# Side-chain swaps in a nanobody against UPF0122 protein FYJ58_10730

The target is UPF0122 protein FYJ58_10730 from Bacillota, or possibly one domain of it. The site is mostly helical, with leucines and aromatic rings lying among charged side chains.

Target sequence: MNEIVELSLLFDFYGALLKEQKRQIFEDYVLNDLSLSEIASDRGISRQAVHDTVKRCRKELEEYEEKLSLIKKFQSVKQDVHEIQSIAASIKEHDEIDKIQRIVQLSNRILDEL

Starting nanobody sequence: QLQLVESGGGLVQPGGSLRLSCEASGFTSSITLTAWYRQAPGKQRELVAFISSDGVADYADSVKGRFTISRDNAKNTVYLQMNSLRPEDTAIYYCAKLVAQGPFRIRTYWGKGTPVTVSS

This is the structural model for those sequences.
């Protein structure tokens, strides 16, 4: 998983727990695709200060995941749903095909809503 | 259908205590975090404390040792016990529930808030 995707996932789950000023800087970097220099200019601070803030936010978010495991739990649920879909799709000669099709539909809906 | 209802706020003297409650209904996911935020007049909303479905909790530095967050799963309720209250704790307290929904979506649900005033 590339760094930006990894940071985006951490922010999606735990961004609300960051203090507001740091959260906004991190959001600009990760979600709004601003460079460190652009953020620094916009906020009137040094590029090094922005870099240090982003680095501290990443560490805080990683520590939340270490304590809370919400991303790990979410990924485990997604994996289980994909396995259900795979099992349902492998049943080809069952006289209850409509039920299997419904399981696949429900699994897809759960994945789209999770 | 999804509701968060706060209660327990009020007027209290410095050094007093209050217990806030946040009752949740209609939530089915166990991949959630319940938090208390507060907002004083003219200030930004700030995180006070949070607790996971597994009971892992943490606190803002300004309230550590005075506030305790806890949960009662049978009642779908999260509590914030606030002891040794100070005038600077005066704020509207909001319950929030952060819920994983869909493949890449976290939704935050907010209660309407319960006011707490600490004044002599």
């Amino acid at each position: 998983m590339n760094e930006i995707v990894e940071l985006s996932l951490l922010f999606d789950f735990y961004g609300a727990l960051l203090k507001e000023q740091k959260r906004q800087i991190f959001e600009d970097y990760v979600l709004n695709d601003l460079s460190l220099s652009e953020i620094a200019s916009d906020r009137g601070i040094s590029r090094q200060a922005v870099h240090d803030t982003v680095k501290r936010c990443r560490k805080e978010l990683e520590e939340y995941e270490e304590k809370l495991s919400l991303i790990k739990k979410f990924q485990s649920v997604k994996q289980d749903v994909h396995e259900i879909q795979s099992i349902a799709a492998s049943i080809k000669e069952h006289d209850e095909i409509d039920k299997i099709q419904r399981i696949v539909q429900l699994s897809n809906r759960i994945l789209d809503e999770l | 259908q999804l509701q968060l209802v706060e209660s327990g706020g009020g007027l209290v003297q410095p050094g007093g205590s209050l217990r806030l409650s946040c009752e949740a209904s209609g939530f089915t996911s166990s991949i959630t975090l319940t938090a208390w935020y507060r907002q004083a007049p003219g200030k930004q909303r700030e995180l006070v404390a949070f607790i996971s479905s597994d009971g892992v909790a943490d606190y803002a530095d300004s309230v550590k040792g005075r506030f305790t967050i806890s949960r009662d799963n049978a009642k779908n309720t999260v509590y914030l016990q606030m002891n040794s209250l100070r005038p600077e704790d005066t704020a509207i307290y909001y319950c929030a529930k952060l819920v994983a929904q869909g493949p890449f979506r976290i939704r935050t649900y907010w209660g309407k808030g319960t006011p707490v005033t600490v004044s002599s």

Residues are numbered sequentially along each chain, without an antibody numbering scheme. All structures and binding effects described here are computed, and none has been tested by experiment.

In the starting model, the binder's CDR1 loop meets target Leu17, Leu68, Leu70, Lys73 and Phe74. CDR2 lies against target Leu17, Tyr64, Lys67, Leu68 and Lys73, while CDR3 reaches Asp12, Phe13, Phe74 and the end of the target chain. The framework adds contacts with target Ala16, Leu17 and Glu20. Every swap is made in the binder, and each step is compared with the best design so far.

Step 1. With F50A in CDR2, predicted affinity is far lower. Binder Phe50 rests against target Leu17, Tyr64 and Leu68, whereas the alanine variant cannot be placed reliably on the target. A lone methyl group probably leaves too much of this hydrophobic patch uncovered. The starting design stays.

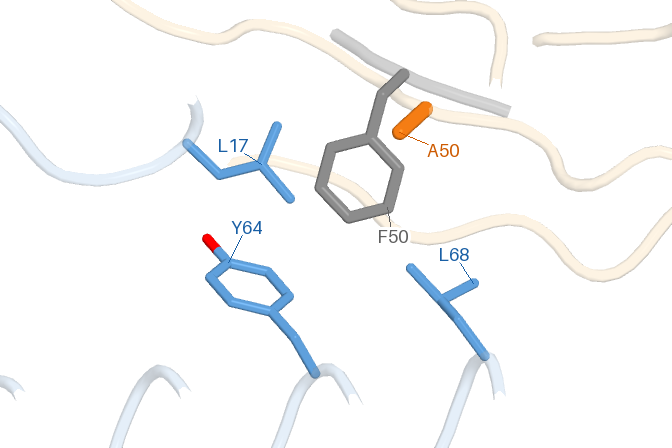
F50A beside target Leu17, Tyr64 and Leu68, with the old side chain in gray, the new one in orange and target residues in blue. Each close-up shows one of several predicted models, with close polar atoms joined by dashes; a bond that most other predictions lack is treated as absent in the text.

Step 2. I31N in CDR1 is predicted to be strongly deleterious. Binder Ile31 nestles among target Leu70, Lys73 and Phe74, and with asparagine the model finds no dependable binding arrangement. The two side chains are similar in size, so the likely problem is a polar amide facing a surface that offers little to replace its hydrogen bonds to water.

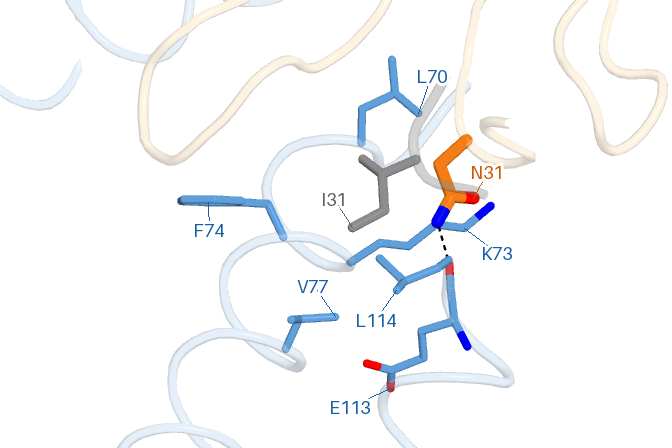
I31N with target Leu70, Lys73, Phe74, Val77, Glu113 and Leu114.

Step 3. V56Y in CDR2 and P103W in CDR3 are together predicted to be neutral. Binder Tyr56 keeps the valine's contact with target Leu68 and adds Lys67, but binder Asp58 loses its salt bridge to that lysine. Trp103 leans on target Lys78, one of several residues the proline only grazes. The added packing may offset the lost charge pair, and neither swap is kept.

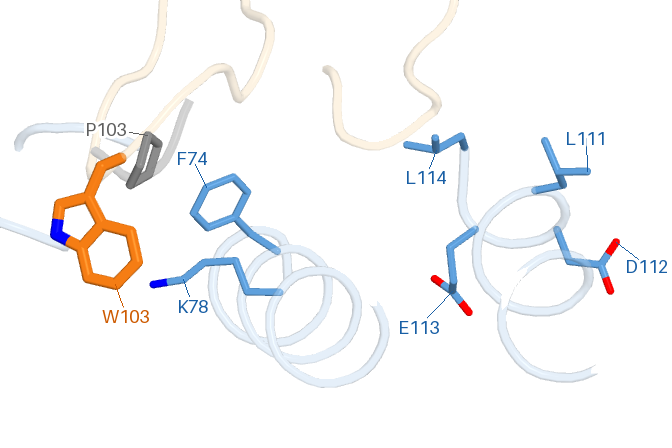
P103W near target Phe74, Lys78 and Leu111 through Leu114.

Step 4. Predicted affinity is higher with I106M in CDR3. Like the isoleucine, binder Met106 lies against target Asp12 and Phe13, and its backbone now forms a hydrogen bond with that of Asp12. Methionine is unbranched and flexible, which may let the main chain settle closer while preserving hydrophobic contact. This becomes the best design so far.

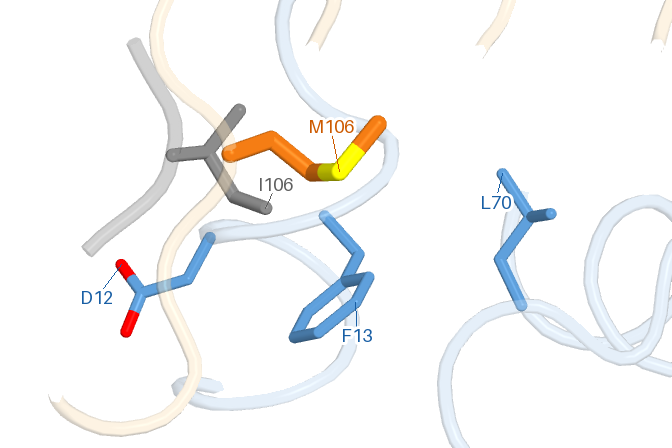
I106M alongside target Asp12, Phe13 and Leu70.

Step 5. S29Q in CDR1 and G102A in CDR3 leave predicted affinity about the same. Binder Ser29 sits against target Leu114 and Gly102 skims target Phe74, while neither replacement holds a lasting contact. Those interactions therefore seem to contribute little. Both swaps are set aside.

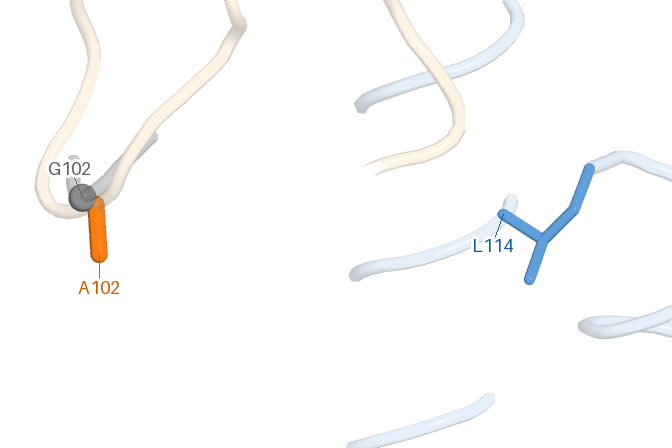
G102A shown with target Leu114.

Step 6. The CDR3 pair L98R and G102I is predicted to be neutral. Binder Leu98 only brushes target Phe13, Ala16 and Leu17, whereas arginine hydrogen-bonds to the backbone of Asp12 and Phe13 and rests on Ala16. Ile102 firms up the contact with target Phe74. However, binder Ala100 loses its packing against Phe13, and Met106 loses its backbone bond to Asp12. New contacts appear to replace old ones without net gain, and the pair is dropped.

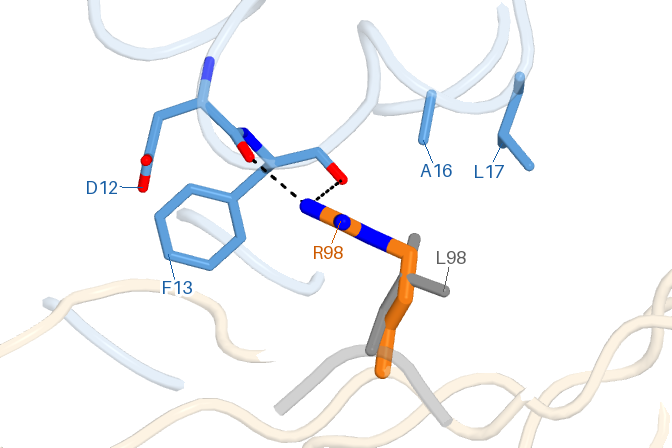
L98R among target Asp12, Phe13, Ala16 and Leu17.

Step 7. T32S in CDR1 with G102P in CDR3 is predicted to be beneficial. Binder residue 32 remains at the fringe of target Leu70, and Pro102 has no persistent partner in this model. The gain in contacts appears at binder Ser30, which now hydrogen-bonds to the backbone of target Glu113 and Leu114 and lies against Leu114. Proline restricts backbone motion and serine removes a branch, so either could reshape a loop, but their effects cannot be separated. Both are carried forward with I106M.

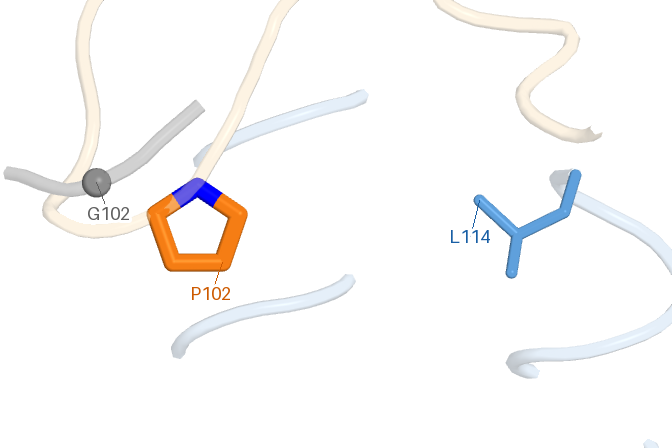
G102P shown with target Leu114.

Step 8. D54P in CDR2 gives lower predicted affinity. Binder Asp54 forms a salt bridge with target Lys73, and proline offers no stable contact in its place. Loss of the charge pair is the simplest explanation, though proline may also strain the turn. The aspartate stays.

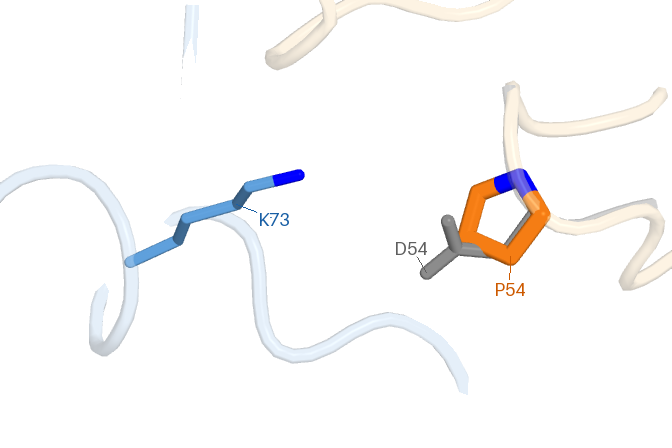
D54P next to target Lys73.

Step 9. With I31K and S32I in CDR1, predicted affinity is much lower. Binder Ile31's packing against target Leu70, Lys73 and Phe74 gives way to glancing contacts with Leu70 and Leu114, and Ile32 loses the serine's light touch on Leu70. Binder Ser30 also loses its hydrogen bonds, and Ala100 its contact with target Phe13. A positive charge on a hydrophobic patch beside target Lys73 is a plausible cause, in line with step 2, although S32I may share responsibility.

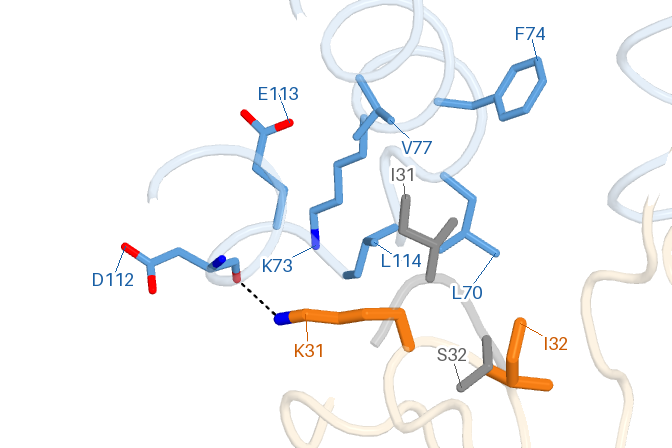
I31K and S32I with target Leu70, Lys73, Phe74, Val77 and Asp112 through Leu114.

Step 10. Combining S30V in CDR1 with S52W in CDR2 is predicted to be highly deleterious. Beforehand, binder Ser30 bonds to the backbone of target Glu113 and Leu114, and Ser52 just reaches target Leu68. The variant yields no trustworthy complex. Valine has no hydroxyl for hydrogen bonding and tryptophan may be too bulky for its position, so either swap could be responsible.

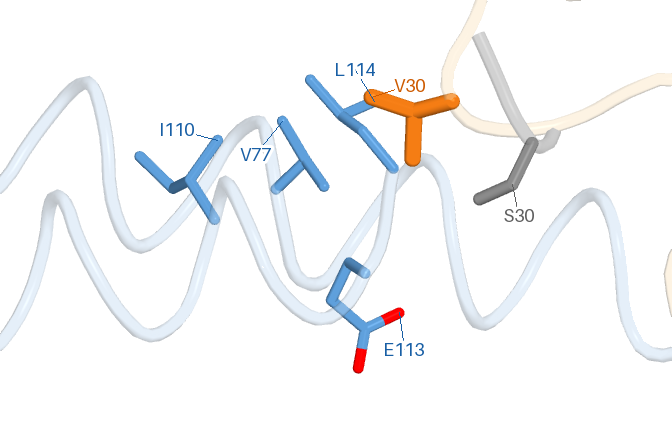
S30V, overlaid on the earlier design's pose, with target Val77, Ile110, Glu113 and Leu114.

Step 11. Predicted affinity is essentially unchanged by A100P and F104G in CDR3. Binder Pro100 covers target Phe13 and Phe74 as the alanine does. Removing the Phe104 ring trades packing against target Phe74 and Lys78 for faint contacts with Leu9, Asp12, Phe13 and Phe74. Meanwhile, binder Arg105 settles against target Asp12, and Ile31 loses target Phe74. The ring seems dispensable in this setting, but the pair is not adopted.

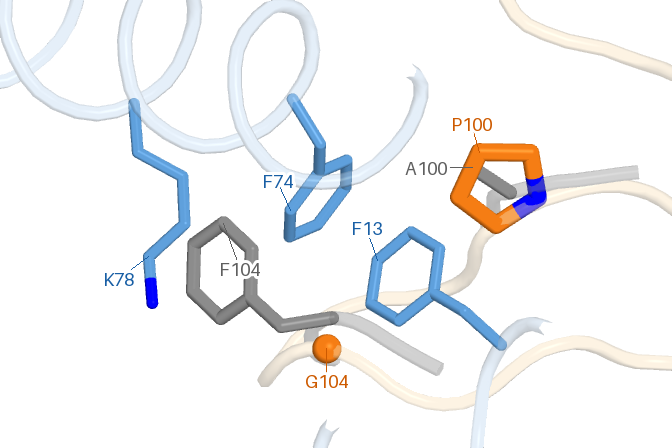
F104G and A100P near target Phe13, Phe74 and Lys78.

Step 12. R105H in CDR3 is predicted to be neutral. Binder Arg105 makes only marginal contact with target Asp12, and histidine is similarly loose against Asp12 and Phe13. Despite its opposite charge, the arginine shows no salt bridge to the aspartate, which may explain why it is replaceable. The design keeps Arg105.

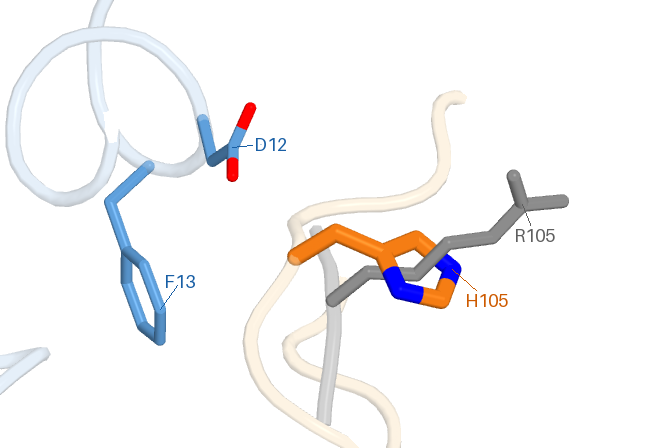
R105H beside target Asp12 and Phe13.

Step 13. D58Y in CDR2 and M106R in CDR3 send predicted affinity far lower. Binder Asp58 pairs with target Lys67 and Met106 covers target Asp12 and Phe13, but the variant has no well-defined position on the target. The same salt bridge disappears in step 3 without a net penalty, which casts suspicion on placing a charge against Phe13. That earlier variant gains other packing, however, and tyrosine could cause trouble of its own.

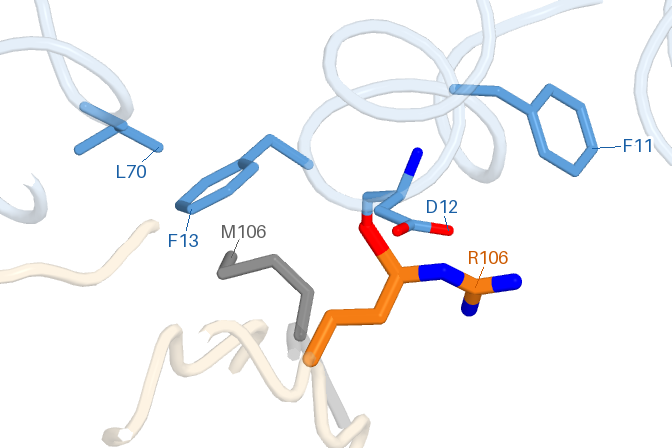
M106R with target Phe11, Asp12, Phe13 and Leu70.

Step 14. F50I in CDR2 leaves predicted affinity roughly level. Binder Ile50 retains target Leu17 and Tyr64 but gives up Leu68. Elsewhere, binder Leu98 gains target Leu17 and Pro102 gains target Asp112 and Leu114, while Ser30 lets go of the target's chain end. Read with step 1, this suggests that position 50 needs hydrophobic bulk but not necessarily a ring. Phe50 is retained.

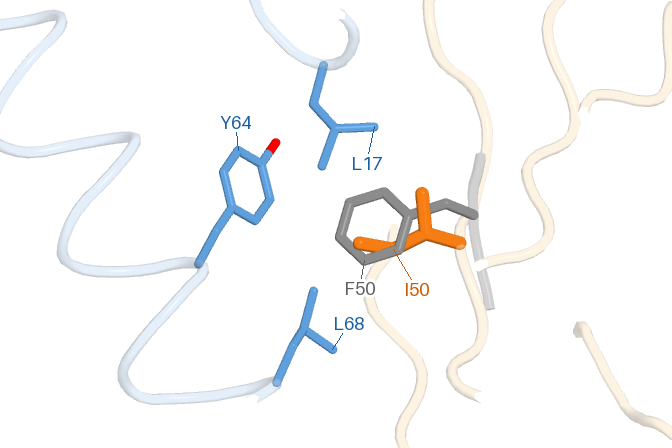
F50I beside target Leu17, Tyr64 and Leu68.

Step 15. Together, D54N in CDR2 and L98I in CDR3 are predicted to be deleterious. Asparagine resembles aspartate but is uncharged, and the salt bridge to target Lys73 disappears. Binder Ile98 only skirts target Ala16 and Leu17, where leucine sits firmly on Ala16, and Ala100 loses target Phe13. The result agrees with step 8 on the value of the charge, though looser CDR3 packing may contribute.

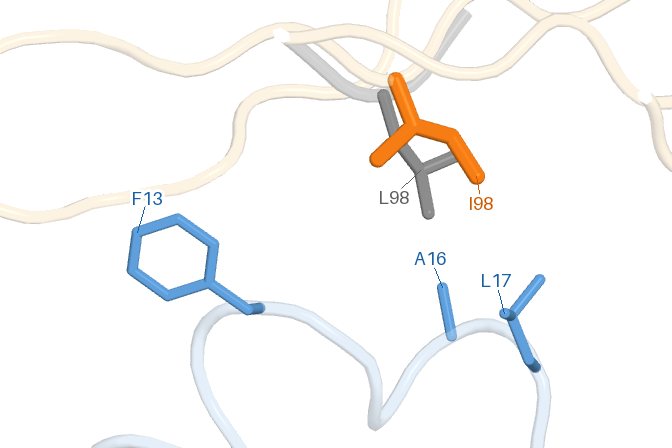
L98I near target Phe13, Ala16 and Leu17.

Step 16. Predicted affinity is lower with S29L and L33I in CDR1. Binder Leu29 makes fuller contact with target Leu114 than serine does. Ile33 keeps target Leu70 but exchanges Leu17 and Leu68 for Tyr14, and binder Ala100 loses target Phe13. Branching closer to the backbone may fit the target's leucine cluster less well, although neither swap is tested alone.

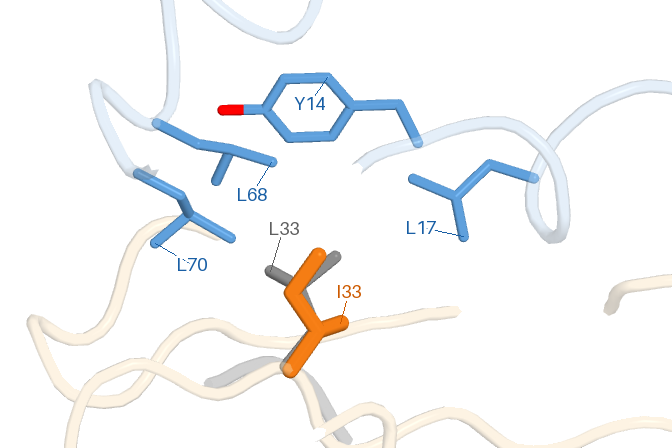
L33I among target Tyr14, Leu17, Leu68 and Leu70.

Step 17. I31L in CDR1 with R105Y in CDR3 is predicted to be neutral. Binder Leu31 holds on to target Lys73 and Phe74 and takes Leu114 in place of Leu70. Tyr105 lacks even the arginine's slight contact with target Asp12, and binder Phe104 comes away from target Lys78. Set against steps 2 and 9, position 31 appears to tolerate a new shape that remains hydrophobic. Neither swap is kept.

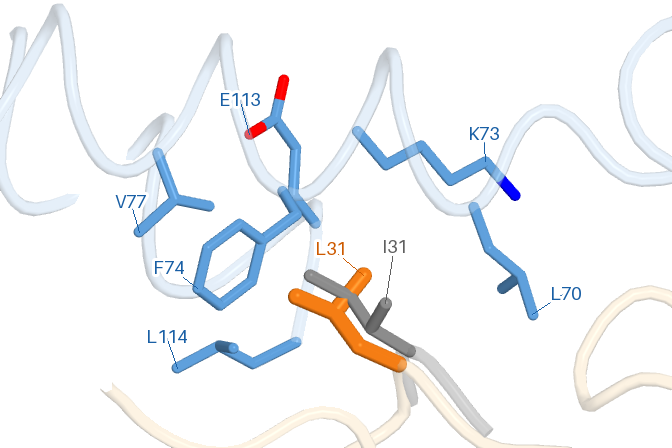
I31L with target Leu70, Lys73, Phe74, Val77, Glu113 and Leu114.

Step 18. A57S in CDR2 and F104G in CDR3 give higher predicted affinity. Binder residue 57 has no regular target partner before or after. As in step 11, Gly104 gives up the ring's packing against target Phe74 and Lys78, and Arg105 settles on target Asp12, while here Met106 loses its packing against that aspartate. Glycine may let the loop relax, but the contacts do not explain the gain. Since F104G is predicted to be neutral alongside A100P, the credit belongs to the present pair, and both swaps are kept.

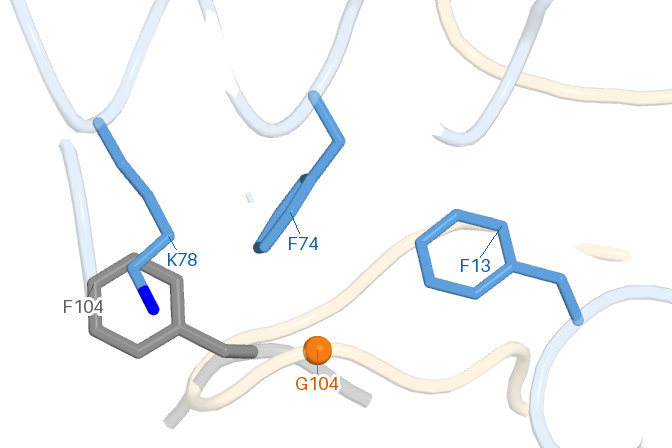
F104G near target Phe13, Phe74 and Lys78.

The best design overall comes from step 18 and carries T32S, A57S, G102P, F104G and I106M. Its predicted affinity is far higher than that of the start, and its interface is modelled with confidence.

Final nanobody sequence: QLQLVESGGGLVQPGGSLRLSCEASGFTSSISLTAWYRQAPGKQRELVAFISSDGVSDYADSVKGRFTISRDNAKNTVYLQMNSLRPEDTAIYYCAKLVAQPPGRMRTYWGKGTPVTVSS

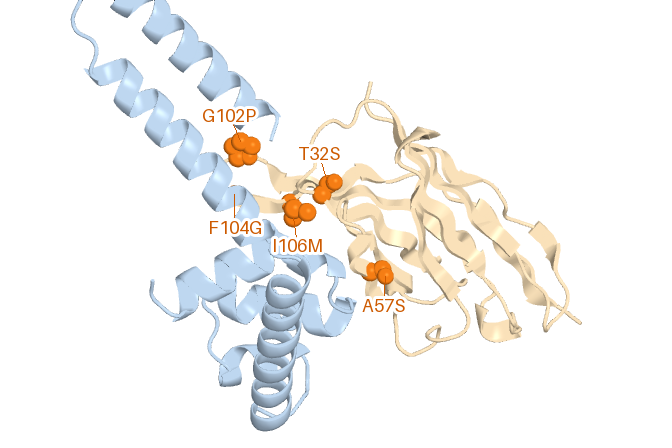
The whole final complex, with the target in pale blue, the binder in pale orange and side chains that differ from the start as orange spheres.

Against this target, the predictions favor a hydrophobic center flanked by acidic residues. Binder position 31 suits isoleucine or leucine against target Lys73 and Phe74. Position 50 calls for a substantial nonpolar side chain, phenylalanine or isoleucine, over target Leu17 and Tyr64, and leucine seems preferable at 33 for the target's leucine cluster. Binder Asp54 and Asp58 match target Lys73 and Lys67 respectively, with clearer evidence for Asp54.

In CDR3, the models favor methionine at 106, its side chain on target Phe13 and its backbone bonded to Asp12. Binder Ala100 bridges target Phe13 and Phe74, and in the final model Gln101 and Pro102 engage the target's chain end while the Pro103 backbone bonds to target Lys78. Proline at 102 and glycine at 104 may help through loop shape, though each is favored only as part of a pair.

The predictions argue against polar or charged residues at 31, a very small residue at 50 and loss of the negative charge at 54. They also disfavor the combinations S30V with S52W and D58Y with M106R. Adding bulk at 56 and 103, or at 98 and 102, brings no predicted benefit, apparently because the new contacts come at the expense of existing ones.